# Substitutions in an antibody Fv against a Venturiales ABM domain-containing protein

The target was an ABM domain-containing protein from Venturiales.

Target sequence: MAETEAVTLIAILSPKPGKKERVIELMKKIVDGVIANEMGALQYEMFEDINTQEICFVEKYADGAAQKLHENTAYFTESIGALVKEDLLSKDYELRFLKTTAGFHVRS

Starting Fv, numbered sequentially along each chain: VH: QVQLQQSGPELVKPGASVKISCKASGYTFSNSYTNWVKQRPGQGLEWIGRIWELYGSSNYSEKFKGKATLTADKSSSTAYMHLSSLTSVDSAVYFCARPKNGFGPFGPLDYWGQGTSVTVSS VL: DILLTQSPAILSVSPGERVSLSCRASQSNDAFVHWYQQRTNGSPRPLIKYSSQLLSGIPSRFSGSGSGTDFTLNINSVESEDIADYFCQQSHQAPLTFGAGTKLELK

Predicted structure:
Amino acid sequence: MAETEAVTLIAILSPKPGKKERVIELMKKIVDGVIANEMGALQYEMFEDINTQEICFVEKYADGAAQKLHENTAYFTESIGALVKEDLLSKDYELRFLKTTAGFHVRS
Amino acid sequence: QVQLQQSGPELVKPGASVKISCKASGYTFSNSYTNWVKQRPGQGLEWIGRIWELYGSSNYSEKFKGKATLTADKSSSTAYMHLSSLTSVDSAVYFCARPKNGFGPFGPLDYWGQGTSVTVSS
Amino acid sequence: DILLTQSPAILSVSPGERVSLSCRASQSNDAFVHWYQQRTNGSPRPLIKYSSQLLSGIPSRFSGSGSGTDFTLNINSVESEDIADYFCQQSHQAPLTFGAGTKLELK
């Protein structure tokens, strides 16, 4: 039932001092893989918080299956593996699943 | 804080079924995976499967397909495992366990229930 | 399936000794190996995540290392409360698998 609903989420990564560019480098490999391979990813954008040095993702998937597929890709596993092996984050990531309540994504 | 409370011990006859519950508190149930693990006396741990609490999709170890069925009830923050056609090899302690929030299925199992003993006897 | 082989199966020690527990994987897991302690009649308790990262509240005498296929849990000065079974676990791919464990006991 819930697997057929679109999935919207925000992910927040908090790099350790001096590690932000390495985190961005690893995450860019994921972004490139999503662009090339994941037609079920409707939005996949990486942002830098201009105040906190945190890296934020806004992600939207066609359904739960598309989001599950994303987590099982080779490029996701490889970059997350490097991220944790190198101990690049100062705290556990945050993941917030969202329901659209109001507004629009692209003005049309 | 985060606690996983499992249902009590079960003594059953061969061929019977059992349904074990795992009630979670202190976290948002729907954004993680509930895992199930079997431990026979004097033996190691066997992963049975996991269920994505938010979306209800599940993965099973091949050994447990047809034996175990995982479900979740978001409204009560309770995960369930149904074990069918029980035989003596199914006698074990069964744990539910879940990661802290993390990158999908890759984290450790941070939180564990107290275990549910299932004894299958004639 | 990724097989995890732990050695030794039983390790007898005196308080204050340094010990090393081995976990070998049948294929590469990178950093997705975790270590657990299980006391008699207890539930597993995670100690080390991602091969080498100590979890909050775990004494600093515990440490982990390794990559690829060979992983080690160290206790640099064993205390009596460390008497337990220790398991490694991989989360790199389903099915998740555990080592058979190392039983740590007192001489």

No binding was measured; all structures and outcomes here were computed predictions.

## 1. Heavy positions 55 and 57

The first variant changed Y to H at heavy position 55 and S to K at heavy position 57. The tyrosine had rested against target V7 and F97, the serine against target E3.

Together, the substitutions badly hurt predicted binding, and the starting Fv remained the working design. The variant could not be placed reliably, leaving no contacts to explain why.

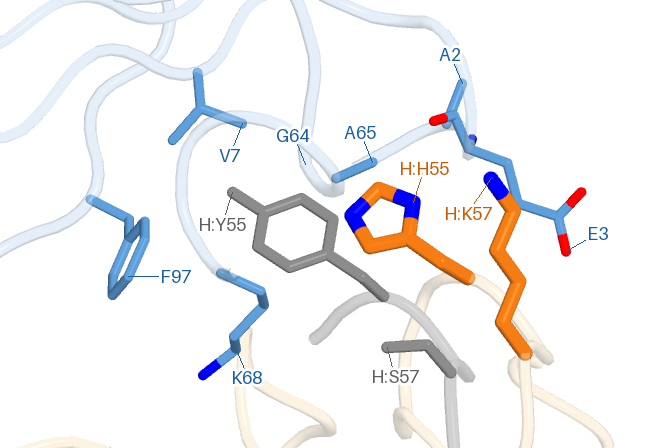
Heavy Y55 to H and S57 to K, old side chains gray and new orange, with target residues including E3, V7 and F97 in blue. Here and below, any dashes link polar atoms that lie close in one sampled model; a bond that most other predictions lack is treated as absent in the text.

## 2. Heavy positions 102 and 104

Next came G to D at heavy position 102 and G to K at heavy position 104. The first glycine had made a backbone hydrogen bond to target Y93; the second had grazed target E71 and Y93.

Predicted binding after these substitutions was sharply reduced. No dependable pose emerged, so the cause stayed open.

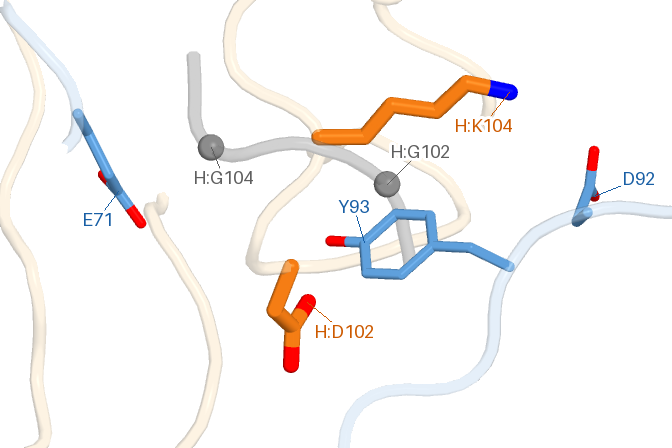
Heavy G102 to D and G104 to K, overlaid on the earlier pose, with target E71, D92 and Y93.

## 3. Heavy positions 57 and 102

This variant changed S to D at heavy position 57, beside target E3, and G to H at heavy position 102, whose backbone bonded to target Y93.

Against the working design, it was predicted to bind tighter, and both substitutions were carried forward. Heavy D57 formed a salt bridge with target K68. Heavy H102 kept the backbone bond, packed against target Y93 and hydrogen-bonded to target E71. These gains plausibly outweighed the contacts heavy W52 and Y55 lost with target F97, though neither substitution was tested alone.

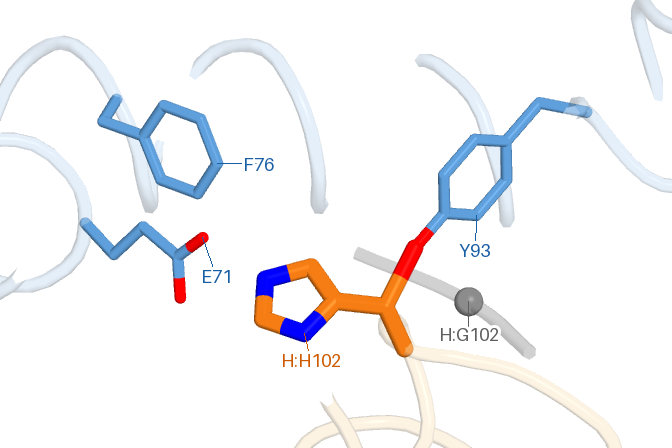
Heavy G102 to H, with target E71, F76 and Y93.

## 4. Heavy positions 54, 103 and 107

Three heavy-chain substitutions followed: L to R at position 54, F to A at 103 and G to L at 107. The leucine had touched target F97, and the phenylalanine target I80, L83, V84 and Y93. The glycine had no stable partner.

The predicted consequence for complex formation was a gain, and this became the working design. Heavy R54 still touched target F97, heavy A103 only brushed target E71, and heavy L107 made no lasting contact. Meanwhile, heavy P105 settled against target F76, T77 and I80. Removing the bulky ring may have let the loop repack, but the credit belonged to the three jointly.

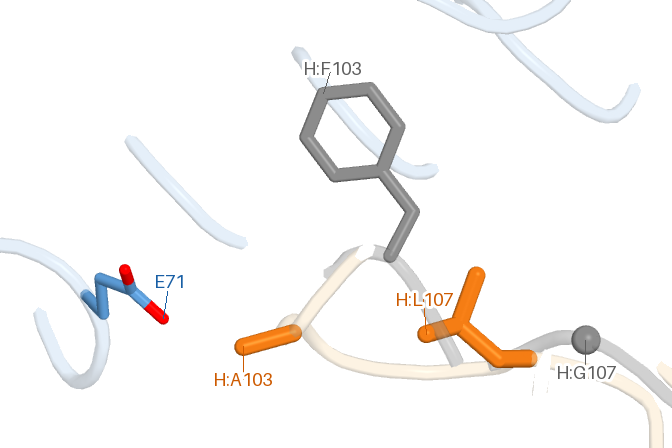
Heavy F103 to A and G107 to L near target E71, with the old binder overlaid on the new pose.

## 5. Heavy positions 105 and 106, light position 31

This variant combined P to L at heavy position 105, F to K at heavy 106 and A to G at light 31. The proline had contacted target F76, T77 and I80, the phenylalanine target T77 and G81, and the alanine target K85.

The combination hurt predicted binding. Heavy L105 and light G31 disengaged, and heavy K106 retained only target T77. New contacts from light D30 and Y50 to target K85 apparently could not replace the lost packing.

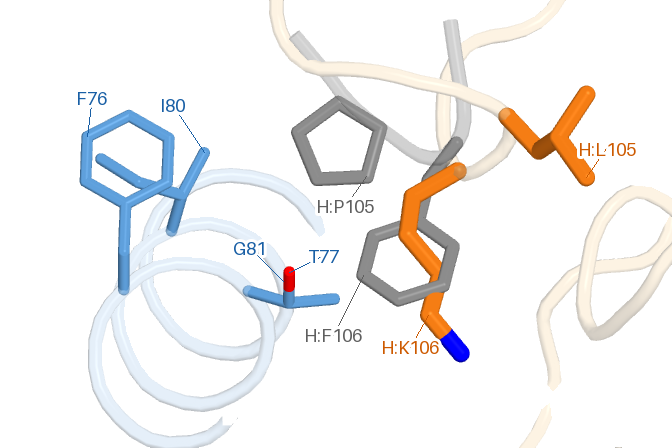
Heavy P105 to L and F106 to K, with target F76, T77, I80 and G81.

## 6. Heavy positions 105 and 106

Here the substitutions were P to L at heavy position 105 and F to L at heavy 106. Both rings had lain against the target helix spanning F76 to G81.

Modelled binding afterwards was reduced. Heavy L105 lost its footing and heavy L106 touched only target T77, although heavy N101 gained target Y93. Since leucine is hydrophobic too, shape probably mattered here.

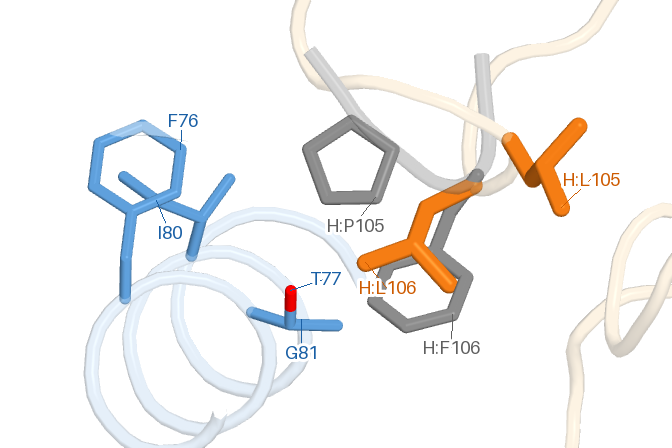
Heavy P105 and F106 each changed to L, with target F76, T77, I80 and G81.

## 7. Heavy positions 53 and 110, light position 51

The substitutions were E to P at heavy position 53, D to A at heavy 110 and S to A at light 51. None of the original residues had consistently touched the target.

Compared with the working design, the variant was predicted to bind far more weakly. The replacements made no steady contacts either, but packing rearranged: heavy W52 traded target K68 for F97, and heavy P105 lost target T77 and I80. An indirect change in loop shape was a plausible cause.

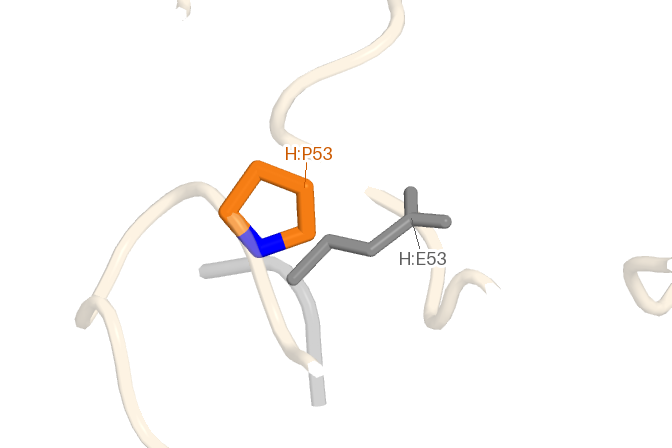
Heavy E53 to P, with no target residue near enough to draw.

## 8. Heavy position 55, light position 50

This variant changed Y to V at heavy position 55 and Y to L at light position 50. The heavy tyrosine had touched target G64 and K68 and hydrogen-bonded to target Q67; the light one had leaned on target V84.

For complex formation, the computed result was a large loss. Light L50 still met target V84, but heavy V55 disengaged and the pose shifted. Valine, short and without a hydroxyl, probably could not substitute for tyrosine there.

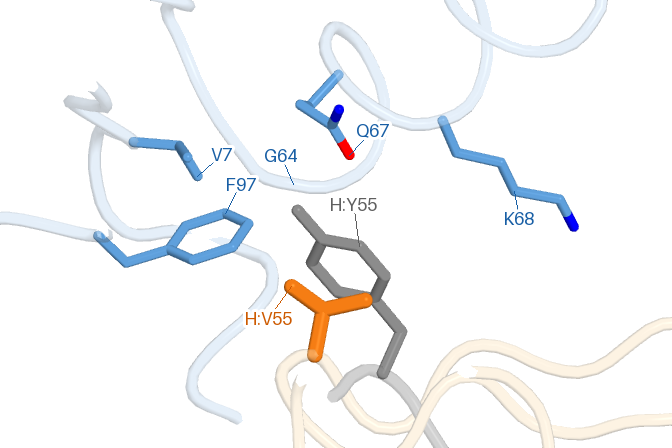
Heavy Y55 to V, with target residues including G64, Q67 and K68.

## 9. Heavy position 106, light position 52

F to K at heavy position 106 accompanied S to T at light position 52. The phenylalanine had covered target T77 and G81; the serine had no regular contact.

This pair severely hurt predicted binding. Heavy K106 kept only target T77, heavy P105 lost target F76, and light T52 stayed unengaged. A flexible, charged side chain likely fitted the helix less well than a flat ring.

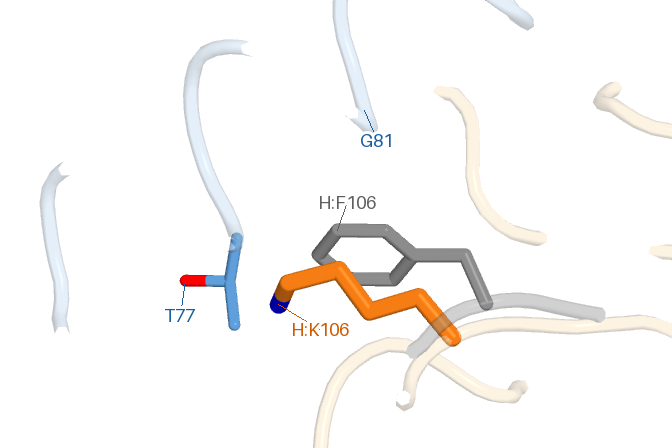
Heavy F106 to K, with target T77 and G81.

## 10. Heavy positions 30 and 105

The heavy chain received S to T at position 30, which had no steady contact, and P to L at position 105, which sat against target F76, T77 and I80.

Expected binding after these changes was lower. Neither new residue engaged the target. Because the threonine substitution was conservative, lost proline packing was the likelier cause.

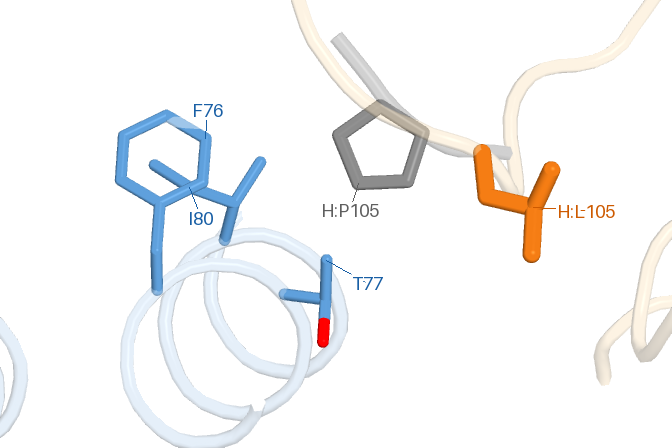
Heavy P105 to L, with target F76, T77 and I80.

## 11. Heavy positions 28, 105 and 106

This variant changed T to I at heavy position 28, P to L at heavy 105 and F to K at heavy 106. The threonine had no stable partner, while the two rings had covered target F76, T77, I80 and G81.

Beside the working design, it was modelled as the weaker binder. Heavy L105 and K106 reached only target T77, and light F32 lost target K85, suggesting poorer coverage of the helix.

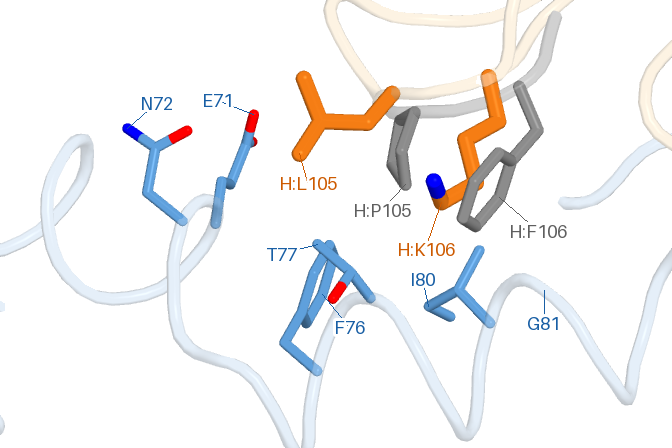
Heavy P105 to L and F106 to K, with target residues including F76, T77, I80 and G81.

## 12. Heavy positions 57 and 100, light position 50

The substitutions were D to Y at heavy position 57, K to N at heavy 100 and Y to F at light 50. The aspartate and lysine had formed salt bridges with target K68 and D92, respectively; the tyrosine had touched target V84.

The predicted effect on complex formation was a large loss. Heavy Y57 lay against target E3 and K68, heavy N100 scarcely reached target D92, and light F50 retained target V84. The pose moved, and losing both salt bridges probably contributed to the decline.

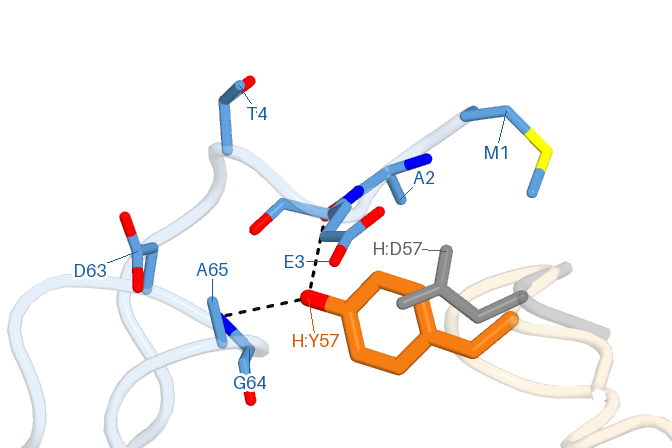
Heavy D57 to Y, the old binder overlaid on the new pose, with target residues including E3, D63 and G64.

## 13. Heavy positions 100 and 105

K to S at heavy position 100 was paired with P to L at heavy position 105. The lysine had bridged to target D92, and the proline had met target F76, T77 and I80.

These substitutions hurt computed binding. Heavy S100 hydrogen-bonded to target D92, perhaps partly replacing the salt bridge, while heavy L105 again lost the helix, a likely source of the drop.

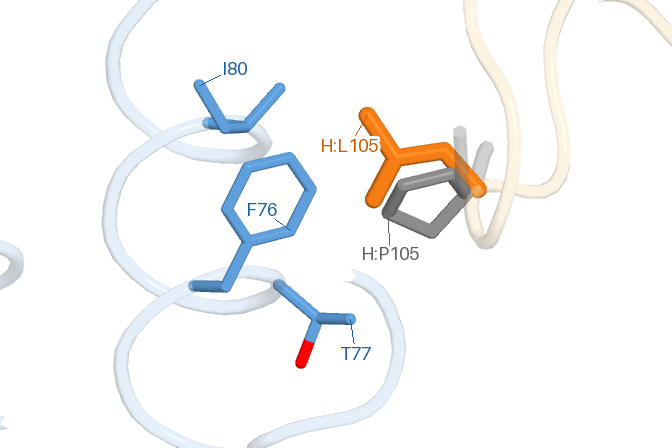
Heavy P105 to L beside target F76, T77 and I80.

## 14. Heavy position 105, light position 30

This variant joined P to L at heavy position 105 with D to E at light position 30. The proline had rested on target F76, T77 and I80, and the aspartate had formed a salt bridge with target K85.

Predicted binding afterwards was greatly reduced. Heavy L105 disengaged, light E30 only skimmed target K85, and light A31 lost it. Despite its matching charge, the longer glutamate apparently did not fit the same geometry.

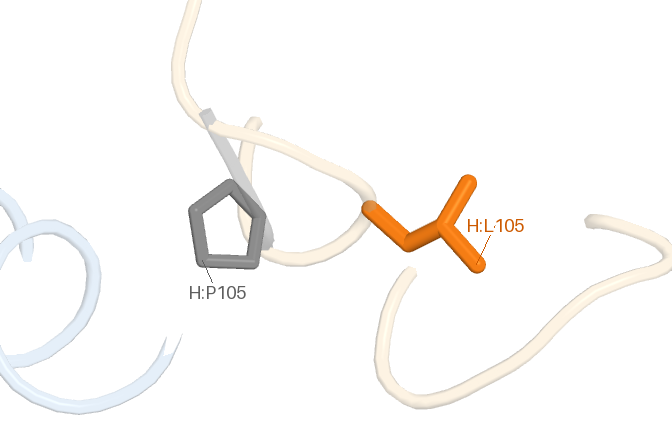
Heavy P105 to L, the old binder overlaid on the new pose, with no target residue within drawing range.

## 15. Heavy positions 102 and 106

Next were H to F at heavy position 102, which had packed against target Y93, and F to R at heavy position 106, which had covered target T77 and G81.

Relative to the working design, the variant was predicted to bind much more weakly. Heavy F102 hardly met target Y93, and heavy R106 kept only target T77. Reduced packing at either site could have been responsible.

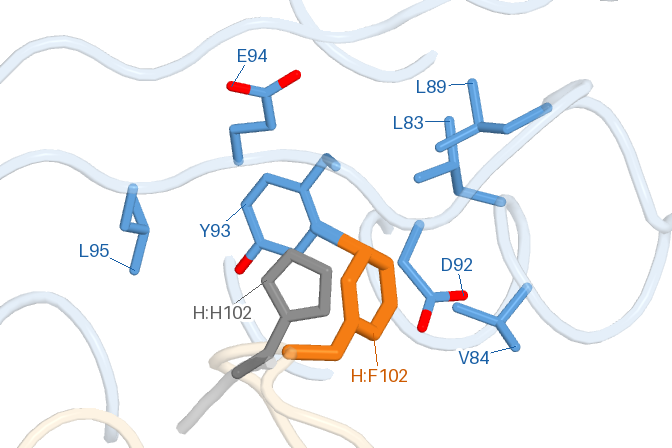
Heavy H102 to F, with target residues including V84, D92 and Y93.

## 16. Heavy positions 31 and 103, light position 30

This variant changed N to L at heavy position 31, A to R at heavy 103 and D to Y at light 30. The asparagine had touched target F97, the alanine had grazed target E71, and the aspartate had paired with target K85.

The modelled consequence for complex formation was no clear difference, so the working design stayed. In a shifted pose, heavy R103 formed a salt bridge with target E71, hydrogen-bonded to target Q67 and touched target F97. Light Y30 moved to target T77 and E78, while heavy positions 31, 52 and 54 lost contacts. Gains and losses seemingly cancelled.

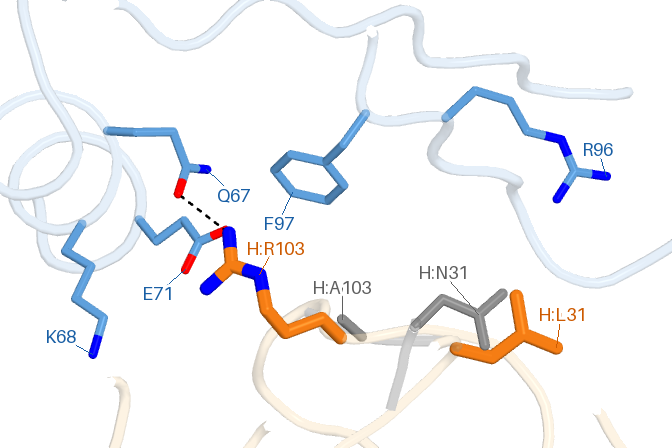
Heavy A103 to R and N31 to L, the old binder overlaid on the new pose, with target residues including Q67, E71 and F97.

## The resulting design and its lessons

Variant 4 was the best overall. Its substitutions were all in the heavy chain: L to R at position 54, S to D at 57, G to H at 102, F to A at 103 and G to L at 107. Its predicted binding was far better than the starting Fv's, with moderate confidence in the interface.

Final sequence: VH: QVQLQQSGPELVKPGASVKISCKASGYTFSNSYTNWVKQRPGQGLEWIGRIWERYGDSNYSEKFKGKATLTADKSSSTAYMHLSSLTSVDSAVYFCARPKNHAGPFLPLDYWGQGTSVTVSS VL: DILLTQSPAILSVSPGERVSLSCRASQSNDAFVHWYQQRTNGSPRPLIKYSSQLLSGIPSRFSGSGSGTDFTLNINSVESEDIADYFCQQSHQAPLTFGAGTKLELK

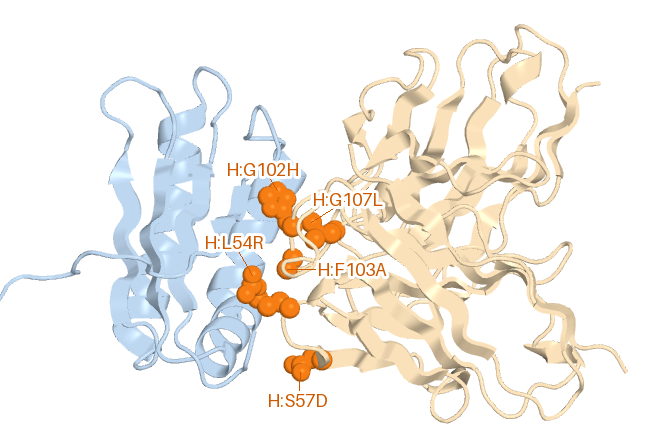
The whole final complex, target pale blue and binder pale orange, with side chains that differ from the start as orange spheres.

The predictions favored rings against the target helix from F76 to G81: proline at heavy 105 and phenylalanine at heavy 106, in a loop with a small alanine at heavy 103. Other rings carried the surrounding interface, with heavy W52 and Y55 around target Q67, K68 and E71, heavy H102 on target Y93, and light F32 and Y50 along target G81, V84 and K85.

They also favored complementary charges: heavy D57 with target K68, heavy K100 with target D92, and light D30 with target K85.

Because substitutions always came in groups, individual preferences remained inferences. With that caution, the predictions argued against leucine at heavy 105, nonaromatic residues at heavy 106, replacing heavy Y55, and giving up salt bridges without compensation. They also argued against assuming that residues outside the contact surface could be changed freely.